# Refining a minibinder against a restriction endonuclease PLD domain-containing protein

Target, from Moraxellaceae (possibly one domain of the protein): MSELIFSNFYPAELTDKNIYDVMLGLIKNSSSTTIASGYISNDAITEINKLIVENRDKIESFSLLIGMHYIEGFTKNQYIASQHLNSFLKEENMGGVYVSPNNKFHGKIYCFTTSEGVNNGLIGSANLSSFIKNLDRTYETMFLIDEPSMAKNLLEKTQKLISSIGIAIDEAEPLTDADFIVATVDLSNFENVDKLDELALNEIYSDSDIGEYTFEIPLSVDVEKHSQSNLNVFFGKGRENSRGFIIPRPWYEVELIVSKKYTSLEGYPRNKTFTVITNDGWQFECKTQGDYSKNLRSTNNLSILGKWIKGKLEISGALNTGEPVTPKVLEIYGRNSITLKSTRNPNIWLLEF

Starting 80-residue binder: MSLRFQLDEAVIEAYMLSRELEDVDDPEVQELREILEDVAFNGLGIATSPHDLEDRFYRTAIEMLRATAEELRKVVEEKS

The predicted pose of the binder on its target:
């Protein structure tokens, strides 16, 4: 039975089903998926790549048209993620990722075919965004089409759309750095992180007492030297679980190591918990700890600071998600240090990268 | 066989094992399955990297994948 489905989050929990849970289930249970979406998130593209690999023995084909970004702009990470998915799909002979250089498509169409030949579809307001988190704070509506002839007609129209206006992303004129739009790192998925509006951030930066104490802290990438504290803790020592098995630390976890050269300087916040405000307006708690206060980390979750640093590297195109941060990555990014600045309030510091 | 090809195979095998076990009602199995997926996600990032990475990162990713998959299979066998 065809049905209406809503984004299902507090305070308006309008259905038993959630749009992205339904999408995820349909992709996992279909041998063929064809999507045309006006916009995409780079997280969604990465999640789709994982999902296809995870279900490779069931999923036979996958095609995606990105209908708006080539004309209106990609962020660098959206573009790189789309190129990577396209390369994977082509290498596996499963399909491709298409852009629309000469025409805008603002629809949101999801077509599915099971191994038994049963067609299903979703249409509505929801662009292709993260399945795992459902963290857009916009209520979306979708219509599930499970009537076979209507779903098949939707697929046929979508395939004709893609063949008519789509160009494979590797065959379209490549975008360059000048073509990319800028995005900020998005930390809204974390508990205990706030976003300051532009007015509040500007007010903080207008204070004449900013930077009385300023520290340029080199970023450590050497896992062999600092196996428990650096940008690359995933590749380090790991942690032992209850069975004695060594588990790697999550890739986004970061714990900065700061040499005594800096921690011994006047004004450095030693063995202290404080609020940081990033130069792009994120606010979260950090602390210094360990021998000579050598460790600087986000207090509540090591991945908050880590996602902010690695997210900036990813947005710049210097870092591919999952790979190690190398000296070359920092060279491409254009700096190998992070700036910590005091404010008039001794419990609030500015963090810049 | 190149390290990148070996990593591709290890990632695919890890995801297939994870999917095979997704419905097993055992908290230890699910903990290791989730760890395997995290390691596979990182390995996928390395395998699809447009950069020339040092061999050691490919080797580390392959070793983590295989060690985690082996531990998961061992736990599953112990409970069967």
């Amino acid at each position: 039975m065809s049905e209406l489905i809503f984004s299902n989050f507090y305070p308006a929990e309008l259905t038993d089903k959630n749009i992205y849970d339904v999408m995820l289930g349909l992709i996992k249970n279909s041998s063929s998926t064809t999507i045309a979406s006006g916009y995409i998130s780079n997280d969604a593209i990465t999640e789709i790549n994982k999902l296809i690999v995870e279900n490779r023995d069931k999923i036979e084909s996958f095609s995606l048209l990105i209908g708006m970004h080539y004309i209106e702009g990609f962020t660098k990470n959206q573009y790189i993620a789309s190129q990577h998915l396209n390369s994977f799909l082509k290498e596996e002979n499963m399909g491709g990722v298409y852009v629309s250089p000469n025409n805008k498509f603002h629809g949101k169409i999801y077509c599915f075919t099971t191994s038994e030949g049963v067609n299903n579809g979703l249409i509505g307001s929801a662009n292709l965004s993260s399945f795992i988190k459902n963290l857009d704070r916009t209520y979306e509506t979708m219509f599930l089409i499970d009537e076979p002839s209507m779903a098949k007609n939707l697929l046929e129209k979508t395939q004709k759309l893609i063949s008519s206006i789509g160009i494979a992303i590797d065959e379209a004129e490549p975008l360059t750095d000048a073509d990319f739009i800028v995005a900020t790192v998005d930390l809204s998925n974390f508990e205990n992180v706030d976003k300051l509006d532009e007015l509040a951030l500007n007010e903080i930066y207008s204070d004449s007492d900013i930077g009385e104490y300023t520290f340029e802290i080199p970023l450590s990438v050497d896992v062999e030297k600092h196996s428990q504290s650096n940008l690359n803790v995933f590749f380090g020592k790991g942690r032992e679980n209850s069975r004695g098995f060594i588990i790697p630390r999550p890739w986004y976890e970061v714990e900065l190591i700061v040499s005594k050269k800096y921690t011994s300087l006047e004004g450095y916040p030693r063995n202290k918990t404080f609020t940081v405000i990033t130069n792009d307006g994120w606010q979260f708690e950090c602390k210094t700890q360990g021998d000579y206060s050598k460790n600087l980390r986000s207090t509540n979750n090591l991945s908050i600071l880590g996602k902010w640093i690695k997210g900036k590297l990813e947005i710049s195109g210097a870092l591919n998600t999952g790979e190690p941060v190398t000296p070359k990555v920092l060279e491409i990014y254009g700096r190998n240090s992070i700036t910590l600045k005091s404010t008039r309030n001794p419990n609030i510091w500015l963090l810049e990268f | 066989m190149s390290l990148r090809f070996q990593l591709d195979e290890a990632v695919i095998e890890a995801y297939m094992l994870s999917r095979e076990l997704e419905d097993v009602d055992d908290p230890e199995v699910q903990e290791l399955r989730e760890i395997l997926e995290d390691v596979a996600f990182n390995g996928l990032g390395i395998a699809t990297s447009p950069h020339d990475l040092e061999d050691r990162f490919y080797r580390t990713a392959i070793e983590m994948l295989r060690a985690t998959a082996e531990e998961l299979r061992k736990v599953v066998e112990e409970k069967s």

The site centred on the target's nonpolar Phe234, Phe235, Phe245, Ile247, Pro248, Trp251 and Pro324, accompanied by the charged Glu224, Arg243 and Glu323. The binder met it with helices 2 and 3 and the loop between them.

Each step was made on, and compared with, the best design so far, called the parent. All structures and binding effects came from computation rather than experiment.

## Step 1: Glu22→Gln and Glu37→Pro

With Glu22→Gln in helix 1 and Glu37→Pro in helix 2, the design ranked about level with the parent, which was retained. Neither position made lasting contact with the target, before or after. The binder shifted, however, and its Glu28 lost a salt bridge to target Arg243, perhaps because proline can distort a helix.

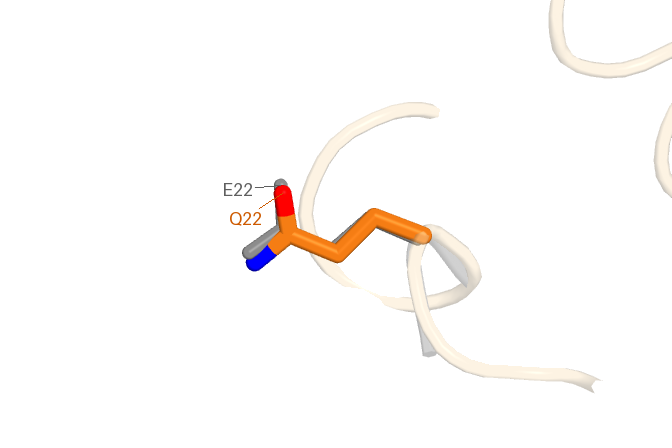
Glu22→Gln, with the old binder laid onto the new pose; close-ups show old side chains gray, new ones orange and target residues blue, though none is near enough here. Dashes in these pictures mark polar contacts in a single prediction; only those that persist from model to model count as bonds in the text.

## Step 2: Pro50→Leu

The predicted effect of Pro50→Leu was strongly negative. This loop proline had only grazed target Asn320, yet the variant could not be placed reliably. Since proline restricts the backbone, its value may have lain in shaping the loop.

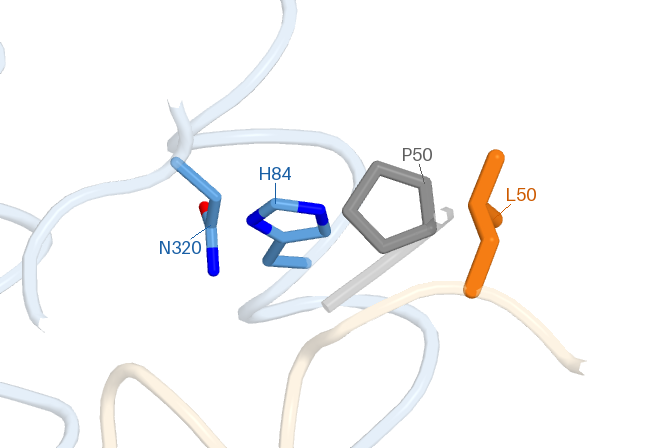
Pro50→Leu laid onto the parent's pose, with target His84 and Asn320.

## Step 3: Phe57→Val and Thr68→Phe

Together, Phe57→Val and Thr68→Phe in helix 3 underperformed in silico. Phe57 had rested against target Phe235 and Pro324, while Thr68 just reached target Phe245. The variant's binding mode was uncertain, and either lost aromatic packing at 57 or crowding at 68 could have been responsible.

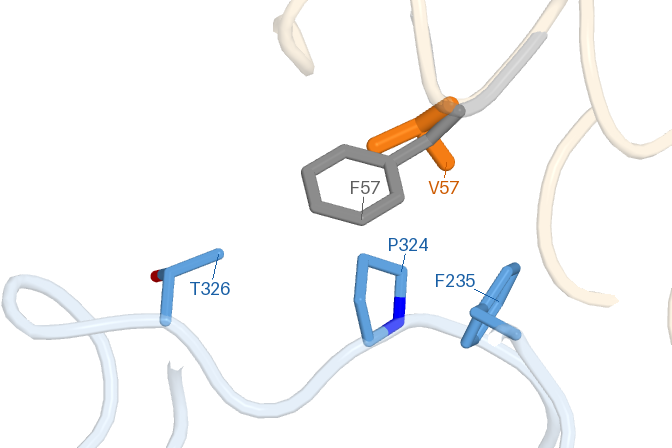
Phe57→Val laid onto the parent's pose, with target Phe235, Pro324 and Thr326.

## Step 4: Ile46→Val and Thr68→Val

The design carrying Ile46→Val and Thr68→Val ranked better and became the parent. In helix 2, Val46 kept isoleucine's contact with target Phe235 but no longer touched Glu323. Val68 settled against target Phe245, which threonine had only brushed. Exchanging a hydroxyl for a methyl plausibly suited that aromatic neighbour, although neither replacement was tested alone.

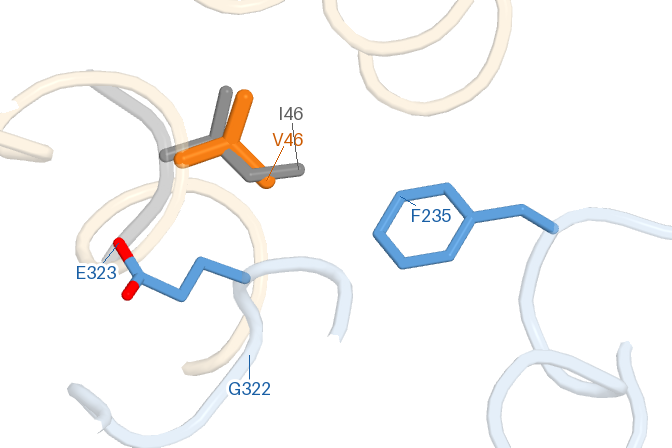
Ile46→Val in the new pose, with target Phe235, Gly322 and Glu323.

## Step 5: Ile12→Phe

Ile12→Phe was predicted to be tolerated, with no clear gain, and was not kept. Both side chains lay against target Tyr10 from helix 1, so the aromatic ring found no new partner.

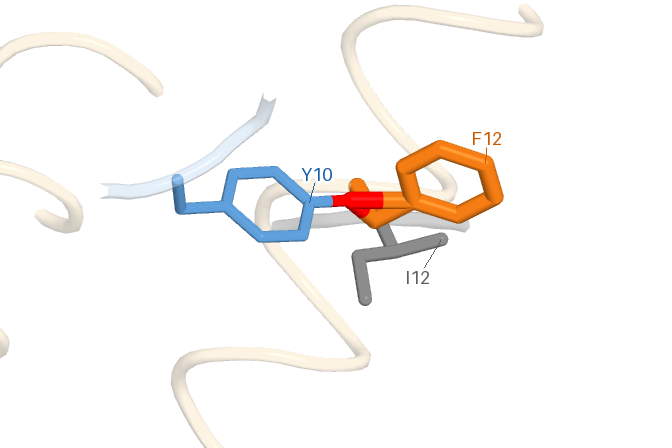
Ile12→Phe beside target Tyr10.

## Step 6: Ile35→Glu and His51→Arg

Combining Ile35→Glu with His51→Arg was predicted to be severely damaging. Ile35 in helix 2 had contacted target Ile247, and His51 in the loop had leaned on target Lys328. No dependable complex emerged for the variant. A carboxylate against a hydrophobic side chain could be costly, as could an arginine beside a lysine.

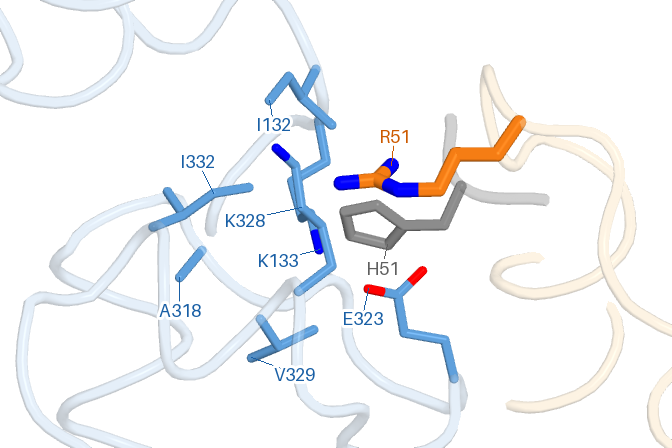
His51→Arg laid onto the parent's pose, with target residues including Ala318, Glu323 and Lys328.

## Step 7: Asn42→Gln and Pro50→Ile

Asn42→Gln with Pro50→Ile ranked far worse. In the parent, Asn42 of helix 2 sat against target Phe234, Trp251 and Gly322, and Pro50 touched target Ile132. The variant's position was unresolved, as when the proline was replaced in step 2, but the longer glutamine may also have fitted poorly.

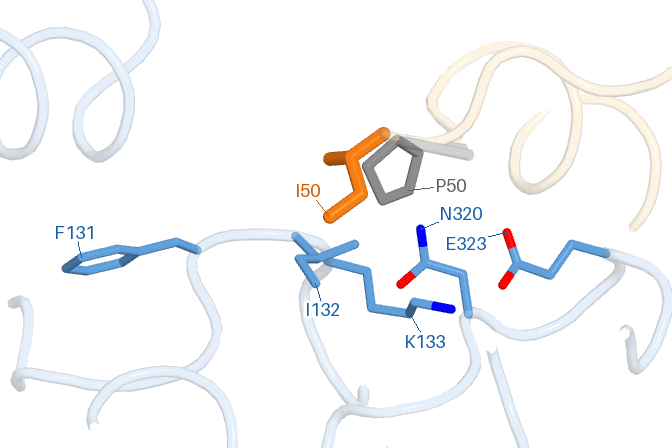
Pro50→Ile laid onto the parent's pose, with target residues including Ile132 and Asn320.

## Step 8: Ser49→Lys

The Ser49→Lys variant was expected to be a much weaker binder. The loop serine had nestled against target Glu323 and hydrogen-bonded to it. Lysine might seem a natural partner for glutamate, but it yielded no convincing complex, suggesting that a short hydrogen-bonding side chain mattered more than opposite charge.

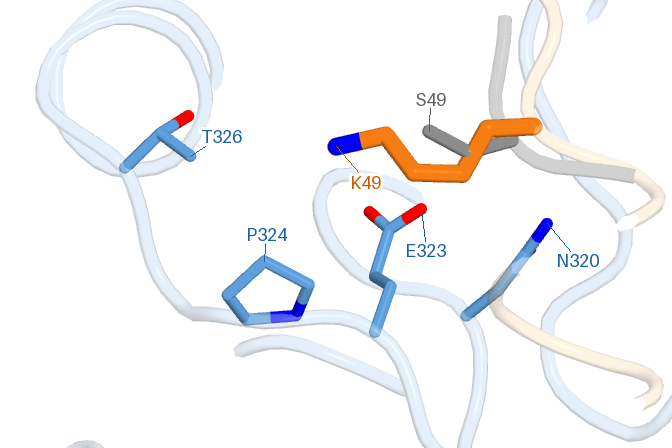
Ser49→Lys laid onto the parent's pose, with target Asn320, Glu323, Pro324 and Thr326.

## Step 9: Phe57→Tyr

Phe57→Tyr had an essentially neutral predicted effect, and the parent stayed. Tyrosine preserved the packing with target Phe235 and Pro324 while losing contact with Val223. The shared ring appeared to do the work, with no evident benefit from the hydroxyl.

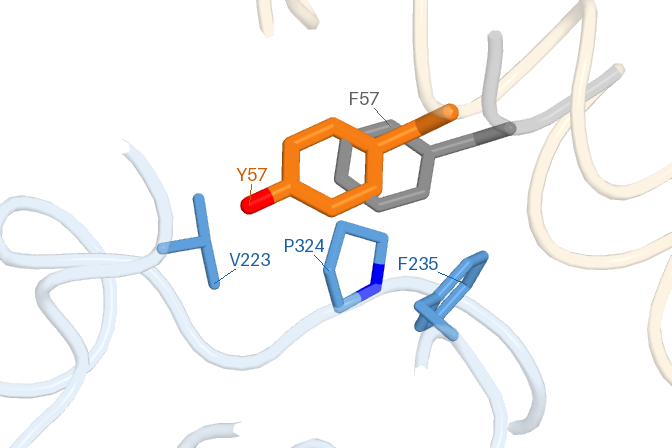
Phe57→Tyr with target Val223, Phe235 and Pro324.

## Step 10: Met64→Tyr

Met64→Tyr outperformed the parent in silico and was carried forward. From helix 3, methionine had contacted target Phe234, Phe235 and Pro248. Tyrosine gave up Phe235, kept the others and added hydrogen bonds to the backbone of target Gly236, Lys237 and Gly238. The gain probably arose because its ring could cover nonpolar surface while presenting a hydroxyl to the adjoining loop.

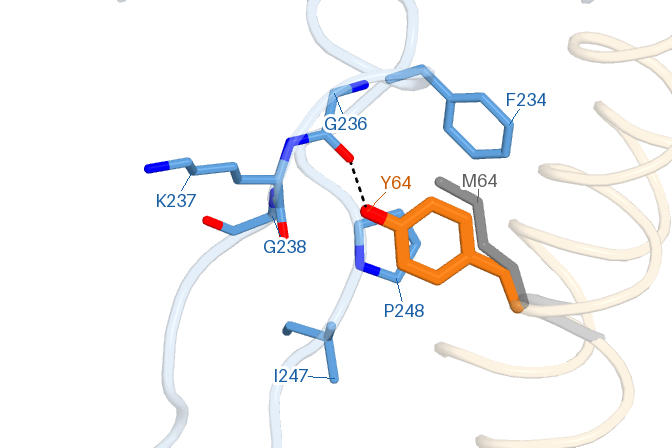
Met64→Tyr in the new pose, with target Phe234, Gly236, Lys237, Gly238, Ile247 and Pro248.

## Step 11: Phe41→Met and Leu53→Ile

The ranking hardly moved with Phe41→Met and Leu53→Ile, so the pair was set aside. In helix 2, Phe41 had touched target Thr46 and Thr321, whereas methionine reached only Thr321. In the loop, Ile53 met target Pro324 just as leucine had. Both positions remained hydrophobic, which may explain the tolerance.

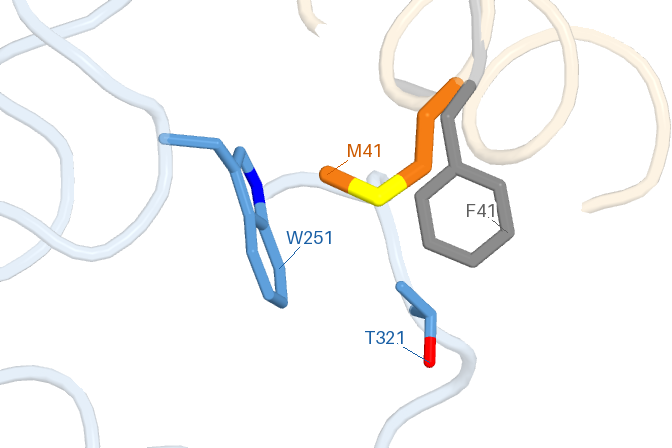
Phe41→Met in the new pose, with target Trp251 and Thr321.

## Step 12: Ser49→Arg and Glu78→Ser

Ser49→Arg and Glu78→Ser had a large negative predicted effect. They removed the serine that hydrogen-bonded to target Glu323 and a helix 3 salt bridge to target Arg243, leaving the binder without a trustworthy placement. Given step 8, a long cation at 49 could have sufficed, so the cost of losing Glu78 remained unknown.

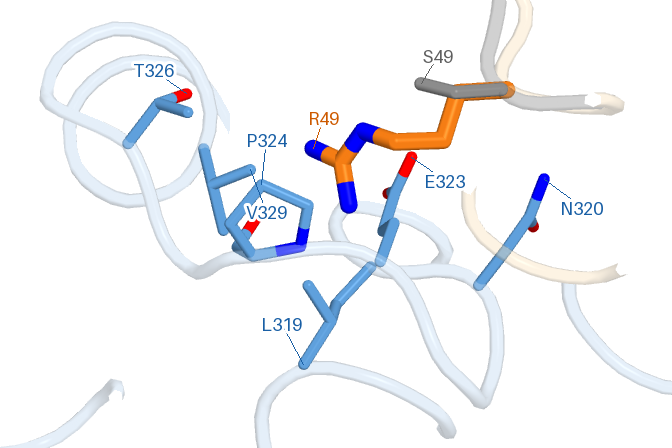
Ser49→Arg laid onto the parent's pose, with target residues including Asn320, Glu323 and Pro324.

## Step 13: Ser49→His

On its own, Ser49→His ranked far worse than the parent. Serine's hydrogen bond to target Glu323 was removed, and no well-defined complex was predicted. Histidine, lysine and arginine can all donate hydrogen bonds, but all are much larger than serine, so limited room was a plausible common cause.

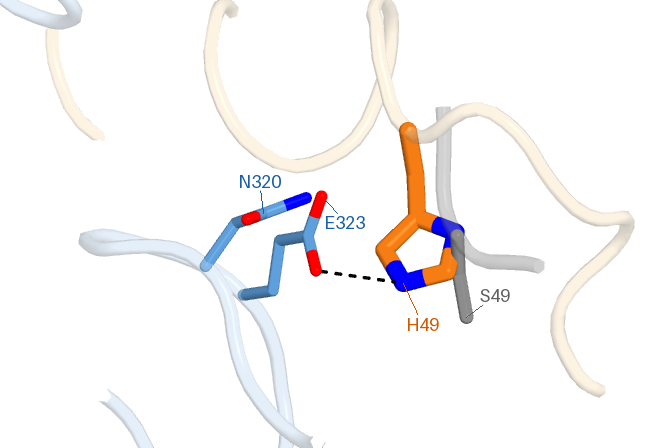
Ser49→His with target Asn320 and Glu323.

## Step 14: Leu32→Trp and Arg56→Phe

A weaker binder was expected from Leu32→Trp plus Arg56→Phe. In helix 2, Leu32 had scarcely reached target Phe245, while tryptophan lay against both Phe245 and Ile247. In helix 3, position 56 exchanged contact with target Glu224 for Val223. The added packing did not explain the decline; losing a positive charge near Glu224 may have contributed.

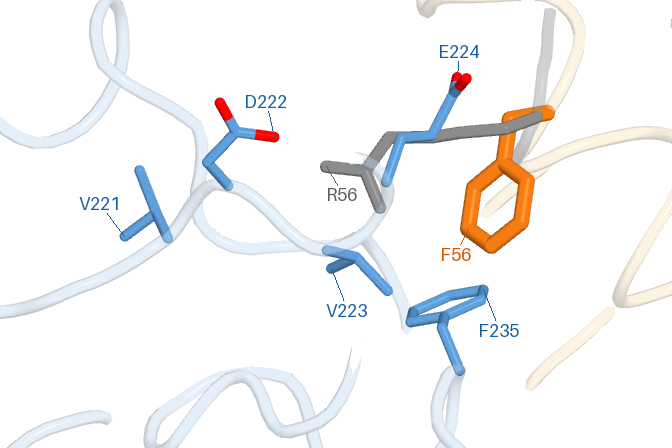
Arg56→Phe with target residues including Val223, Glu224 and Phe235.

## Step 15: His51→Val and Tyr64→Ser

The variant with His51→Val and Tyr64→Ser underperformed by a wide margin in silico. In this parent, His51 hydrogen-bonded to the backbone of target Ala318, which a valine side chain cannot do. Serine was probably too short to reproduce Tyr64's packing or its bonds to the target's Gly236–Gly238 backbone. The variant's pose was indeterminate, and the two losses could not be separated.

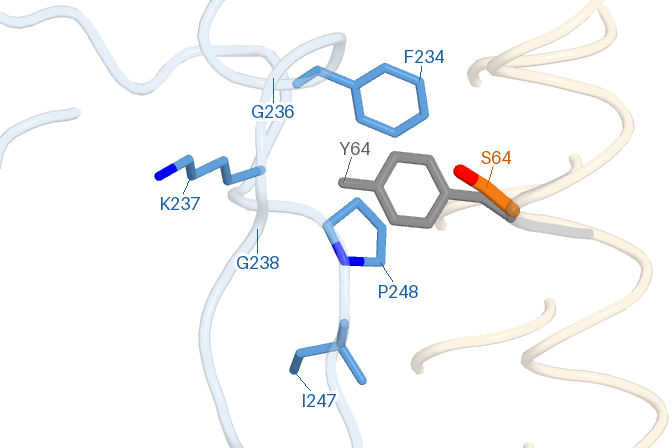
Tyr64→Ser laid onto the parent's pose, with target residues including Phe234, Gly238 and Pro248.

## Step 16: Phe41→Met and Asn42→Val

Phe41→Met with Asn42→Val was predicted to be highly advantageous, and both were kept. Met41 retained target Thr321 and traded target Thr46 for Trp251. Val42 held asparagine's contacts with target Phe234, Trp251 and Gly322 and added Phe235. The binder also shifted, bringing its His51 against target Lys328.

A compact nonpolar side chain plausibly suited this aromatic cluster better than an amide. The neutral result for Met41 in step 11 pointed toward Val42, but neither replacement was isolated, and they may have acted together.

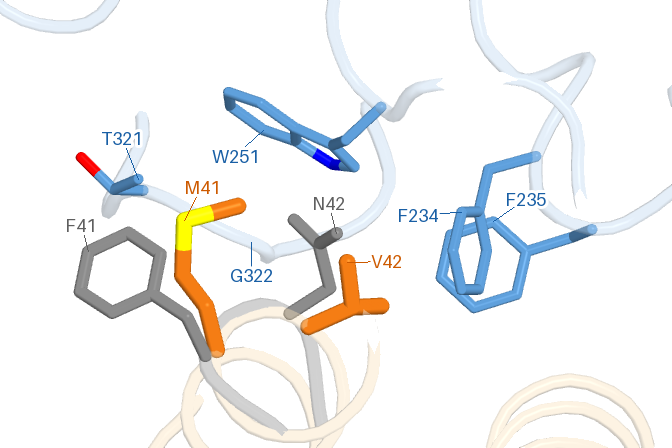
Asn42→Val and Phe41→Met in the new pose, with target Phe234, Phe235, Trp251, Thr321 and Gly322.

## The final design

The best design came from step 16 and ranked far better than the start, with a confidently predicted interface. It carried Phe41→Met, Asn42→Val, Ile46→Val, Met64→Tyr and Thr68→Val.

Final binder: MSLRFQLDEAVIEAYMLSRELEDVDDPEVQELREILEDVAMVGLGVATSPHDLEDRFYRTAIEYLRAVAEELRKVVEEKS

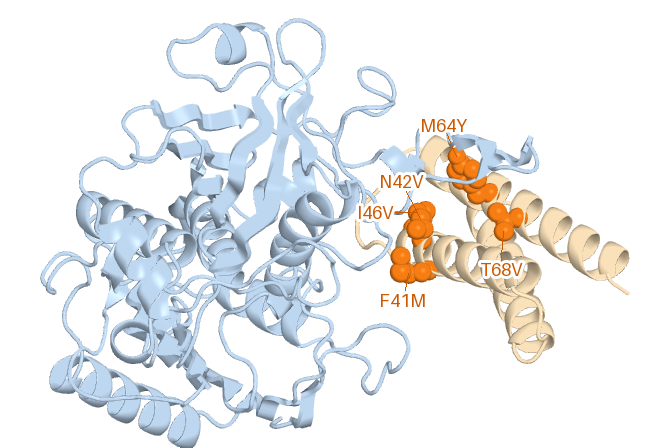
The final complex, with the target pale blue, the binder pale orange and side chains that differ from the start as orange spheres.

## What this target wants from a binder

The predictions favored modestly sized nonpolar side chains against the target's aromatic residues: binder Met41, Val42 and Val46 over the Phe234, Phe235 and Trp251 cluster, and binder Val68 on Phe245. They favored rings at two positions: phenylalanine or tyrosine at 57, against target Phe235 and Pro324, and tyrosine at 64, which in the final model combined packing with a hydrogen bond to the backbone of target Gly238.

Around this core, the predictions favored keeping the binder's Pro50 and its small Ser49, bonded to target Glu323. The best design also retained Ile35 against target Ile247, His51 against target Lys328, Arg56 paired with target Glu224, and Glu28, Glu71 and Glu78 paired with target Arg243, although none of these was tested singly.

The clearest things to avoid were a bulky residue at 49 and loss of the proline at 50. On the less certain evidence of paired replacements, the predictions also disfavored charge at 35, small residues at 57 or 64, and a large ring at 68.